Designing a nanobody against a hemerythrin-like protein

The target is a hemerythrin-like metal-binding protein from Chlorobiales: MGFALTPWSSDFENGIIWQDLQHRELVQAVHKLYGAIASKQDDSVIQSIIEFLHDYTKNHFDMEERYMEETHYPELLSHVERHKEFIDMLENFEAERVQSKYMANLSLCYDLNEWTLKHIRTYDRQLAIFLQNERGLAF

The starting nanobody, numbered sequentially along its chain: QVQLQESGGGLVQAGGSLRLSCAASGSISGPNYMTWYRQAPGKQREWVATMFYGGFTEYASSVEGRFTLSRDNAKNTVYLQMNSLKPEDTAVYYCNLIDEPREYWGQGTQVTVSS

Folding the sequences together gives this model.
């Protein structure tokens, strides 16, 4: 039994070019991880994708948080907590995947994808609207 | 400051091939994205293809299967291989770089596909 990952679509674009590109690449990477696990690729391939996700996600979240700090975004603390949730999910996946069953690993990739898309459409969309209003007023 | 230089445009018969290059010079500081756009006379600029930082590529449906992106990281250059060219591919092709917070554009290179 496999999981159908929700695909990226333009409905997930929030209107900030760098954010939209980074969101799209994060979703691409989660799909690549799922595909690598599903096709039972070598552990080194799977691990390299996980390392990309760690580094890229931290860079992406740091960029969003820097803008939230600079603009005094009212929901900064709750948004940072959402970012920590993803990092914890990814760290737990990485720590447990070698000992976990095949289907459990696929389920976790599904959860990562669904969390990412929901976060993009909700919390990141709210942030994008706020930033576009602030940039228009501040500049 | 980054500067983008497109090259490889020209005149080609339908069914032919061209390879465009977009070379970036200067300091690129983080995750970056190189995108090809094109604009035919009297039309809106349209997205063609994007090279993502991690090496993923995506293409507009009108060019998928005929155009292929590749990258030489040592030269900070992205290539657009254009095969099976059609007259509707005639346009000025622009290279775009997103290196937050900066966006850079090249001056464009003309591609003309004759029947």
């Amino acid at each position: 039994m496999g999981f159908a990952l929700t695909p990226w679509s333009s409905d997930f674009e929030n209107g900030i070019i760098w954010q939209d590109l980074q969101h799209r690449e994060l979703v691409q990477a989660v799909h690549k991880l799922y595909g690598a696990i599903a096709s039972k690729q070598d552990d080194s391939v799977i691990q390299s994708i996980i390392e990309f996700l760690h580094d890229y996600t931290k860079n992406h979240f740091d960029m969003e948080e820097r803008y939230m700090e600079e603009t005094h975004y009212p929901e900064l603390l709750s948004h940072v907590e959402r970012h920590k949730e993803f990092i914890d999910m990814l760290e737990n996946f990485e720590a447990e995947r070698v000992q976990s069953k095949y289907m459990a690993n696929l389920s976790l990739c599904y959860d990562l994808n669904e969390w990412t898309l929901k976060h993009i459409r909700t919390y990141d969309r709210q942030l994008a609207i706020f930033l576009q209003n602030e940039r228009g007023l501040a500049f | 400051q980054v500067q983008l230089q497109e090259s490889g445009g020209g005149l080609v018969q339908a069914g032919g091939s061209l390879r465009l290059s977009c070379a970036a010079s200067g300091s690129i500081s983080g995750p970056n994205y190189m995108t090809w756009y094109r604009q035919a006379p009297g039309k809106q600029r349209e997205w063609v293809a994007t090279m993502f930082y991690g090496g993923f590529t995506e293409y507009a449906s009108s060019v998928e299967g005929r155009f292929t992106l590749s990258r030489d990281n040592a030269k900070n250059t992205v290539y657009l291989q254009m095969n099976s060219l059609k007259p509707e591919d005639t346009a000025v092709y622009y290279c775009n770089l997103i290196d937050e917070p900066r966006e850079y554009w090249g001056q464009g290179t003309q591609v003309t596909v004759s029947s």

All structures and binding effects described here are computed predictions, not measurements.

1. What happens when the binder's CDR2 swaps Phe52 to Ala and Phe56 to Trp? Prediction: affinity falls, and the variant has no reliable pose. In the incumbent, here the starting design, Phe52 rests on target Leu21, Arg24, Glu25 and Gln28, while Phe56 covers Glu25, Gln28, Ala29 and Lys32. Alanine may leave a gap, or tryptophan may crowd the helix.

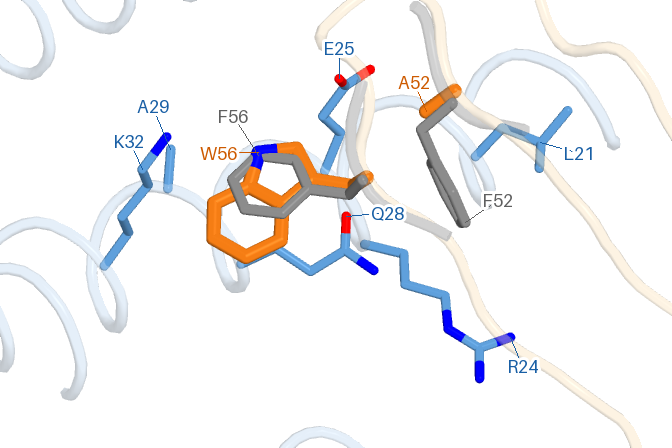
Phe52 to Ala and Phe56 to Trp are overlaid on the incumbent's pose near target Leu21, Glu25 and Gln28, with old side chains gray, new ones orange and target residues blue. These views use one predicted model apiece and draw its polar contacts as dashes; the text counts only contacts that most of the models share.

2. How does the binder fare with Tyr53 to Gly, Gly55 to Asp and Ile98 to Phe? Prediction: the swaps destabilize the complex, leaving its arrangement uncertain. Glycine discards the ring that lay against target Tyr56, and aspartate puts a negative charge near target Glu25. Phenylalanine may also be too bulky where Ile98 met target Ile17 and Leu21.

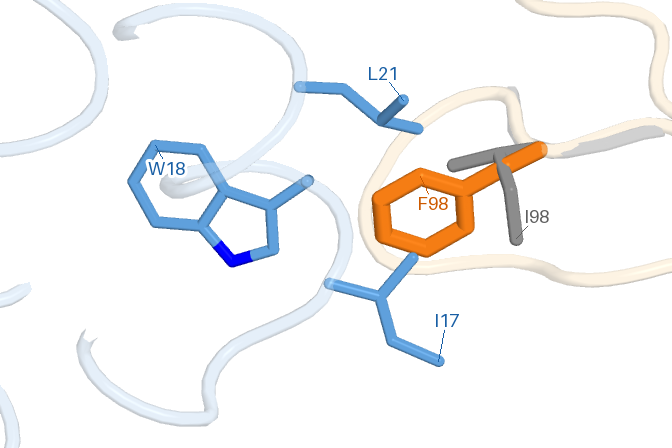
Ile98 to Phe is overlaid on the incumbent's pose beside target Ile17, Trp18 and Leu21.

3. What about Thr50 to Trp with Gly54 to Tyr, both in CDR2? Prediction: the pair is unfavorable, and no dependable pose emerges. Thr50 had no lasting contact with the target, whereas the backbone of Gly54 hydrogen-bonded to target Glu25. Glycine permits turns that other residues adopt poorly, so tyrosine could distort the loop, though the tryptophan may contribute too.

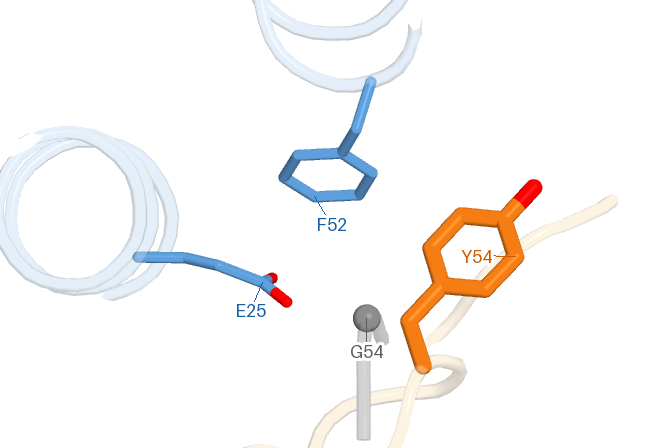
Gly54 to Tyr is overlaid on the incumbent's pose near target Glu25 and Phe52.

4. Suppose Gly54 to Tyr comes with Pro31 to Phe and Tyr33 to Leu in CDR1? Prediction: affinity falls, and the binder cannot be placed with confidence. Pro31 lay against target Tyr56, and Tyr33 hydrogen-bonded to that residue while touching target Leu21 and Gln22. Leucine has neither ring nor hydroxyl, but Tyr54, shared with the previous variant, is also a suspect.

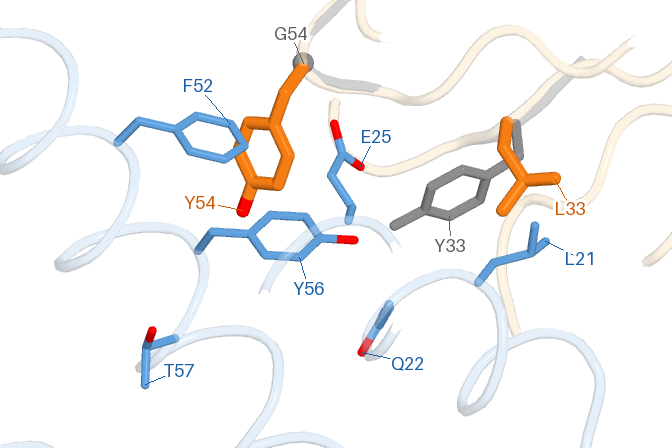
Tyr33 to Leu and Gly54 to Tyr are overlaid on the incumbent's pose near target Leu21, Gln22, Glu25 and Tyr56.

5. What follows from Phe56 to Thr in CDR2 and Glu100 to Tyr in CDR3? Prediction: the complex is destabilized, with no clear pose. Threonine is probably too small to cover the helix as Phe56 did. Glu100 lay against target Trp18, Met63 and Tyr67, hydrogen-bonding to the last, and an uncharged ring may suit that site less well.

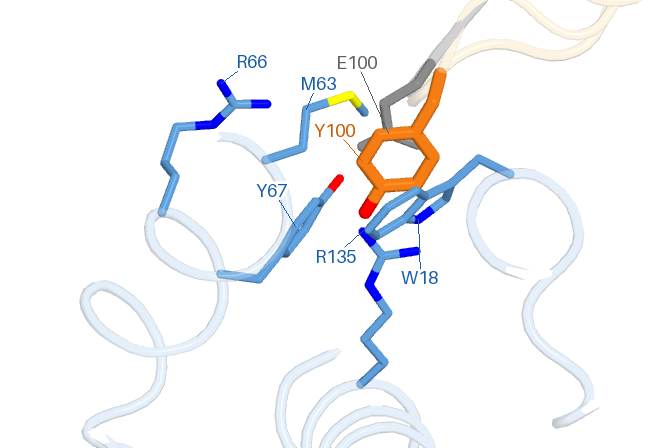
Glu100 to Tyr is overlaid on the incumbent's pose among target Trp18, Met63, Arg66 and Tyr67.

6. How does CDR3 respond to Ile98 to Phe, Glu100 to Gly and Pro101 to Ile? Prediction: the combination is unfavorable, and its placement is unresolved. Pro101 only grazed target Tyr67, so it had little contact to lose. Likelier causes are the missing glutamate side chain or crowding by Phe98 near target Ile17 and Leu21.

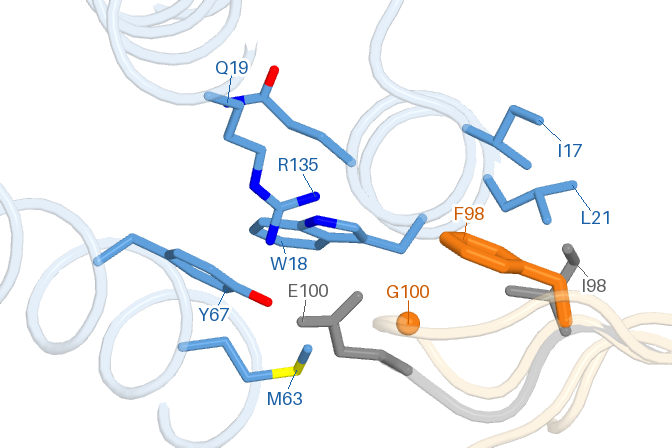
Glu100 to Gly and Ile98 to Phe are overlaid on the incumbent's pose near target Ile17, Trp18, Leu21 and Tyr67.

7. What do Phe56 to Leu and Glu58 to Gln do in CDR2? Prediction: affinity falls, without a trustworthy pose. Glu58 formed a salt bridge with target Arg24 and a hydrogen bond with Gln28. Glutamine keeps the shape but loses the charge, and leucine stays hydrophobic but lacks a flat ring, so either loss could matter.

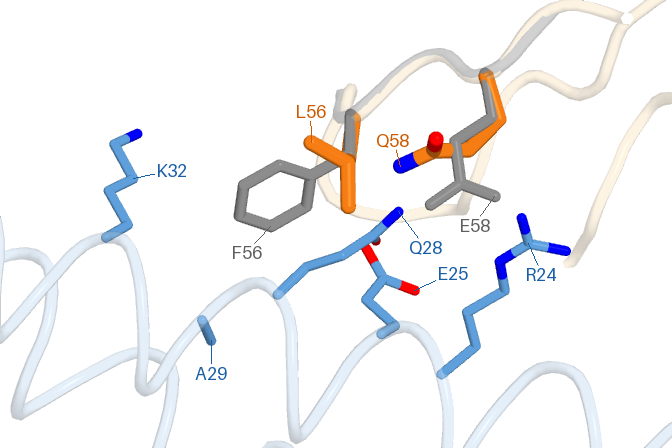
Glu58 to Gln and Phe56 to Leu are overlaid on the incumbent's pose near target Arg24, Glu25 and Gln28.

8. What comes of Tyr53 to Trp in CDR2 with Pro101 to Phe in CDR3? Prediction: affinity rises sharply, and this variant becomes the incumbent. Trp53 keeps the backbone hydrogen bond to target Glu25 but loses the packing on target Tyr56, while Phe101 merely brushes target Tyr67 and Phe139. The backbones of binder Gly55 and Phe56 now also bond to Glu25, and Phe56 reaches the target's Phe52. A better-seated CDR2 may explain the gain, though neither swap is tested alone.

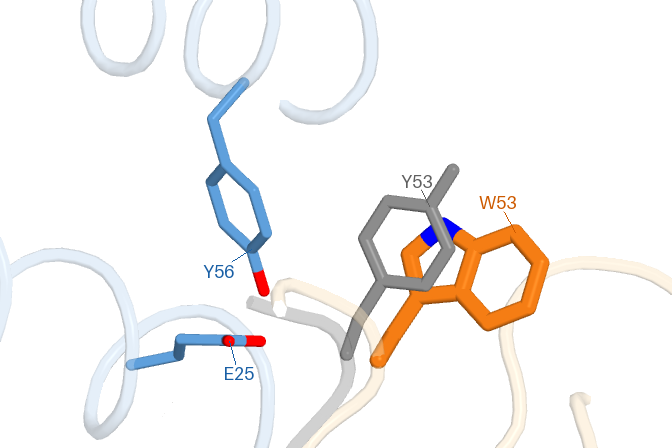
Tyr53 to Trp is shown with target Glu25 and Tyr56.

9. How does this incumbent take Glu58 to Lys in CDR2 and Asp99 to Asn in CDR3? Prediction: the complex is strongly destabilized, and no pose is dependable. Asp99 made no consistent target contact, but Glu58 paired with target Arg24 and hydrogen-bonded to Gln28. Lysine would turn attraction to the arginine into repulsion, making it the likelier cause.

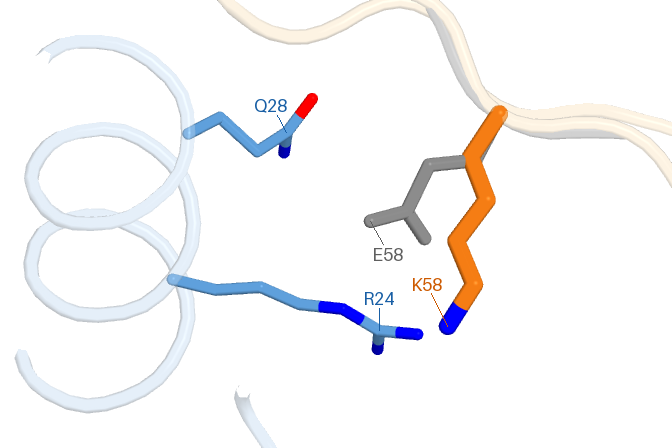
Glu58 to Lys is overlaid on the incumbent's pose beside target Arg24 and Gln28.

10. What is the effect of Phe56 to Tyr, Thr57 to Ala and Ile98 to Leu? Prediction: they are highly unfavorable, leaving the pose in doubt. Tyrosine adds a hydroxyl to a ring packed against target Glu25, Gln28, Ala29, Lys32 and Phe52, and leucine alters the branching against target Ile17 and Leu21. Thr57 scarcely met target Gln28. These contacts do not readily explain so large a loss.

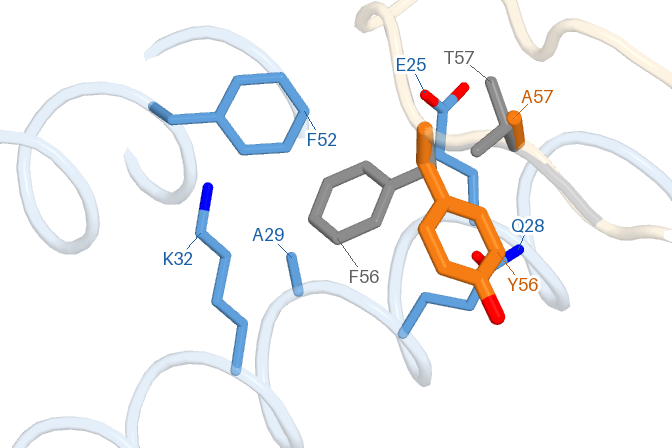
Phe56 to Tyr and Thr57 to Ala are overlaid on the incumbent's pose near target Glu25, Gln28, Lys32 and Phe52.

11. What if CDR3 carries Glu100 to Asn and Phe101 to Leu? Prediction: affinity falls steeply. Asn100 keeps contact with target Met63 and hydrogen-bonds to Gln22, but gives up Trp18, Tyr67 and the incumbent's salt bridge to Arg66. Leu101 makes no lasting contact. Binder Gly55 and Phe56 also lose their backbone bonds to target Glu25, and new packing on target Leu21, Gln22 and Tyr56 apparently cannot compensate.

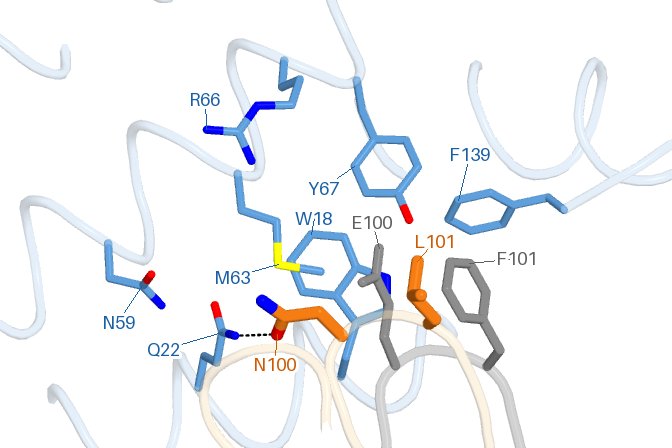
Glu100 to Asn and Phe101 to Leu are shown with target Trp18, Gln22, Met63, Arg66 and Tyr67.

12. And Gly55 to Ala in CDR2 with Glu100 to Ser in CDR3? Prediction: the swaps greatly destabilize the complex. Like asparagine, Ser100 bonds to target Gln22 and touches Met63 but loses the Arg66 salt bridge. Ala55 and its neighbor Phe56 no longer hydrogen-bond to target Glu25. The recurring pattern suggests that position 100 needs length and charge, although alanine may disturb the turn as well.

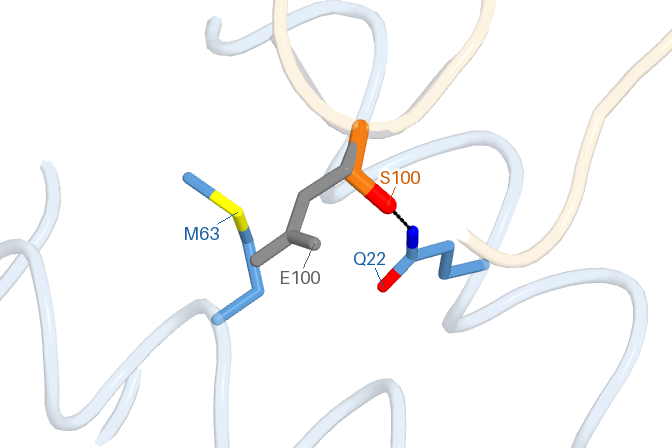
Glu100 to Ser is shown near target Gln22 and Met63, with the incumbent overlaid on the new pose.

13. How do Tyr33 to Phe in CDR1 and Asp99 to Asn in CDR3 fare? Prediction: affinity rises, and both swaps are carried forward. Tyr33 packed on target Leu21 without a hydrogen bond in the incumbent, so its hydroxyl may have been dispensable. Phe33 covers Leu21 and Gln22, Asn99 lightly touches target Trp18 and Phe139, and binder Trp53 settles against target Tyr56 and Asn59. Since Asn99 is tolerated here, suspicion in variant 9 falls further on Lys58.

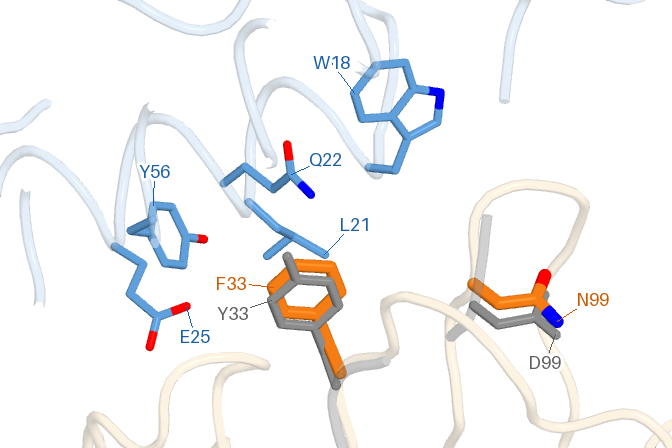
Tyr33 to Phe and Asp99 to Asn are shown with target Trp18, Leu21 and Gln22.

14. What results from Phe52 to Tyr in CDR2, with Phe101 to Ile and Arg102 to Leu in CDR3? Prediction: the set is favorable and becomes the incumbent. Tyr52 adds target Leu21 to its packing on Arg24 and Glu25. Ile101 nestles against target Trp18 and Tyr67, where Phe101 had only skimmed Phe139, and Leu102 makes no steady contact. Binder Ile98 also reaches Trp18, while Phe56 trades target Ala29, Lys32 and Phe52 for Arg24. Fuller hydrophobic packing plausibly helps, but the credit cannot be divided.

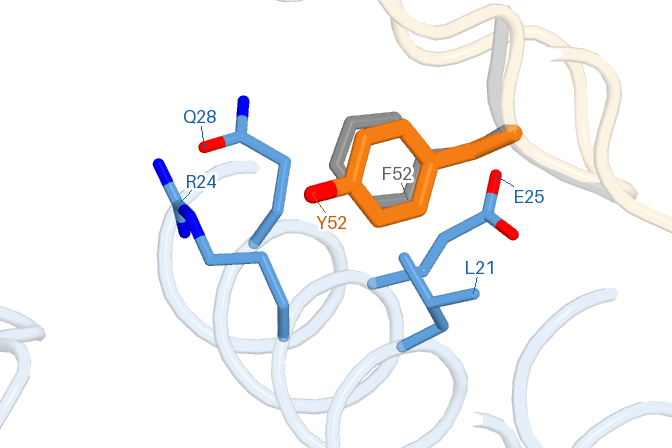
Phe52 to Tyr is shown with target Leu21, Arg24, Glu25 and Gln28.

15. What happens with Gly54 to Leu in CDR2, plus Glu100 to Thr and Ile101 to Lys in CDR3? Prediction: affinity falls sharply, and no reliable pose remains. Leucine may strain the turn that binds target Glu25, and threonine cannot keep the salt bridge to Arg66. Lysine brings a positive charge near that arginine, replacing hydrophobic packing on target Trp18 and Tyr67.

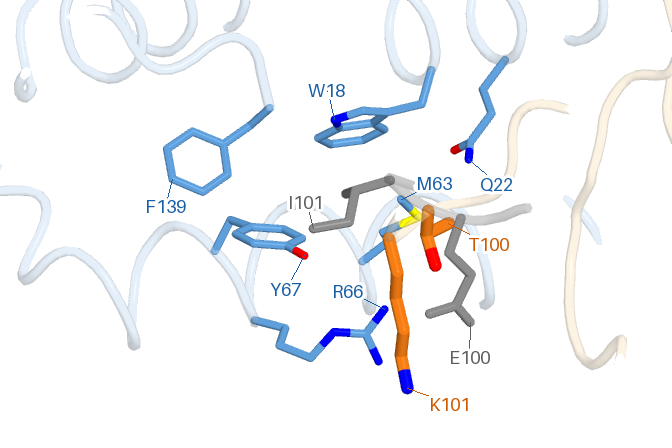
Glu100 to Thr and Ile101 to Lys are overlaid on the incumbent's pose near target Trp18, Met63, Arg66 and Tyr67.

16. What do Tyr52 to Phe and Phe56 to Pro do to CDR2? Prediction: the pair is strongly unfavorable. The binder shifts to a different pose, with its Phe52 leaving target Leu21, Arg24 and Glu25 for Arg125, Gln126 and Ile129, and Pro56 making no consistent contact. Phenylalanine at 52 suited the original site in earlier incumbents, which points to proline. It lacks both the aromatic ring and a backbone NH to offer target Glu25.

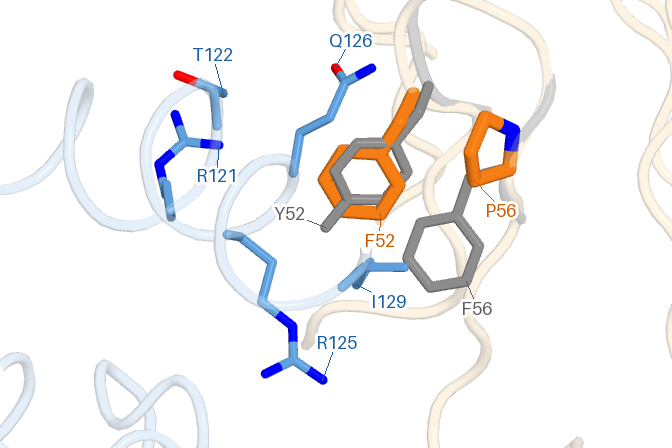
Tyr52 to Phe and Phe56 to Pro are shown near target Arg125, Gln126 and Ile129, with the incumbent overlaid on the new pose.

The best design is variant 14, with a confidently modelled interface and predicted affinity far above the start. It carries Tyr33 to Phe, Phe52 to Tyr, Tyr53 to Trp, Asp99 to Asn, Pro101 to Ile and Arg102 to Leu.

Its sequence: QVQLQESGGGLVQAGGSLRLSCAASGSISGPNFMTWYRQAPGKQREWVATMYWGGFTEYASSVEGRFTLSRDNAKNTVYLQMNSLKPEDTAVYYCNLINEILEYWGQGTQVTVSS

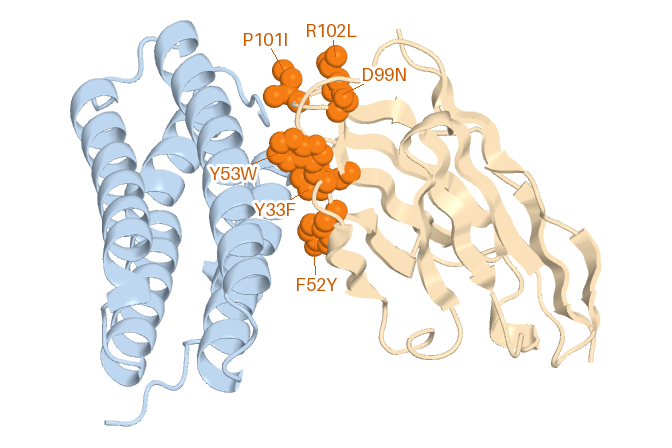
The final complex shows the target in pale blue, the binder in pale orange and side chains that differ from the start as orange spheres.

Against this target, the predictions favor a CDR2 backbone that hydrogen-bonds to target Glu25 from binder positions 53 to 56, with glycines at 54 and 55. They favor aromatic rings around it: binder Phe33 on target Leu21 and Gln22, Tyr52 and Phe56 along Arg24 and Glu25, and Trp53 on Tyr56 and Asn59. Binder glutamates at 58 and 100 pair with target Arg24 and Arg66, and isoleucines at 98 and 101 cover the hydrophobic patch of target Ile17, Trp18, Leu21 and Tyr67.

The predictions disfavor side chains at the two glycines, replacing Phe56 or Ile98, and removing or reversing either glutamate's charge. Because the swaps always came in groups, each of these preferences is an inference.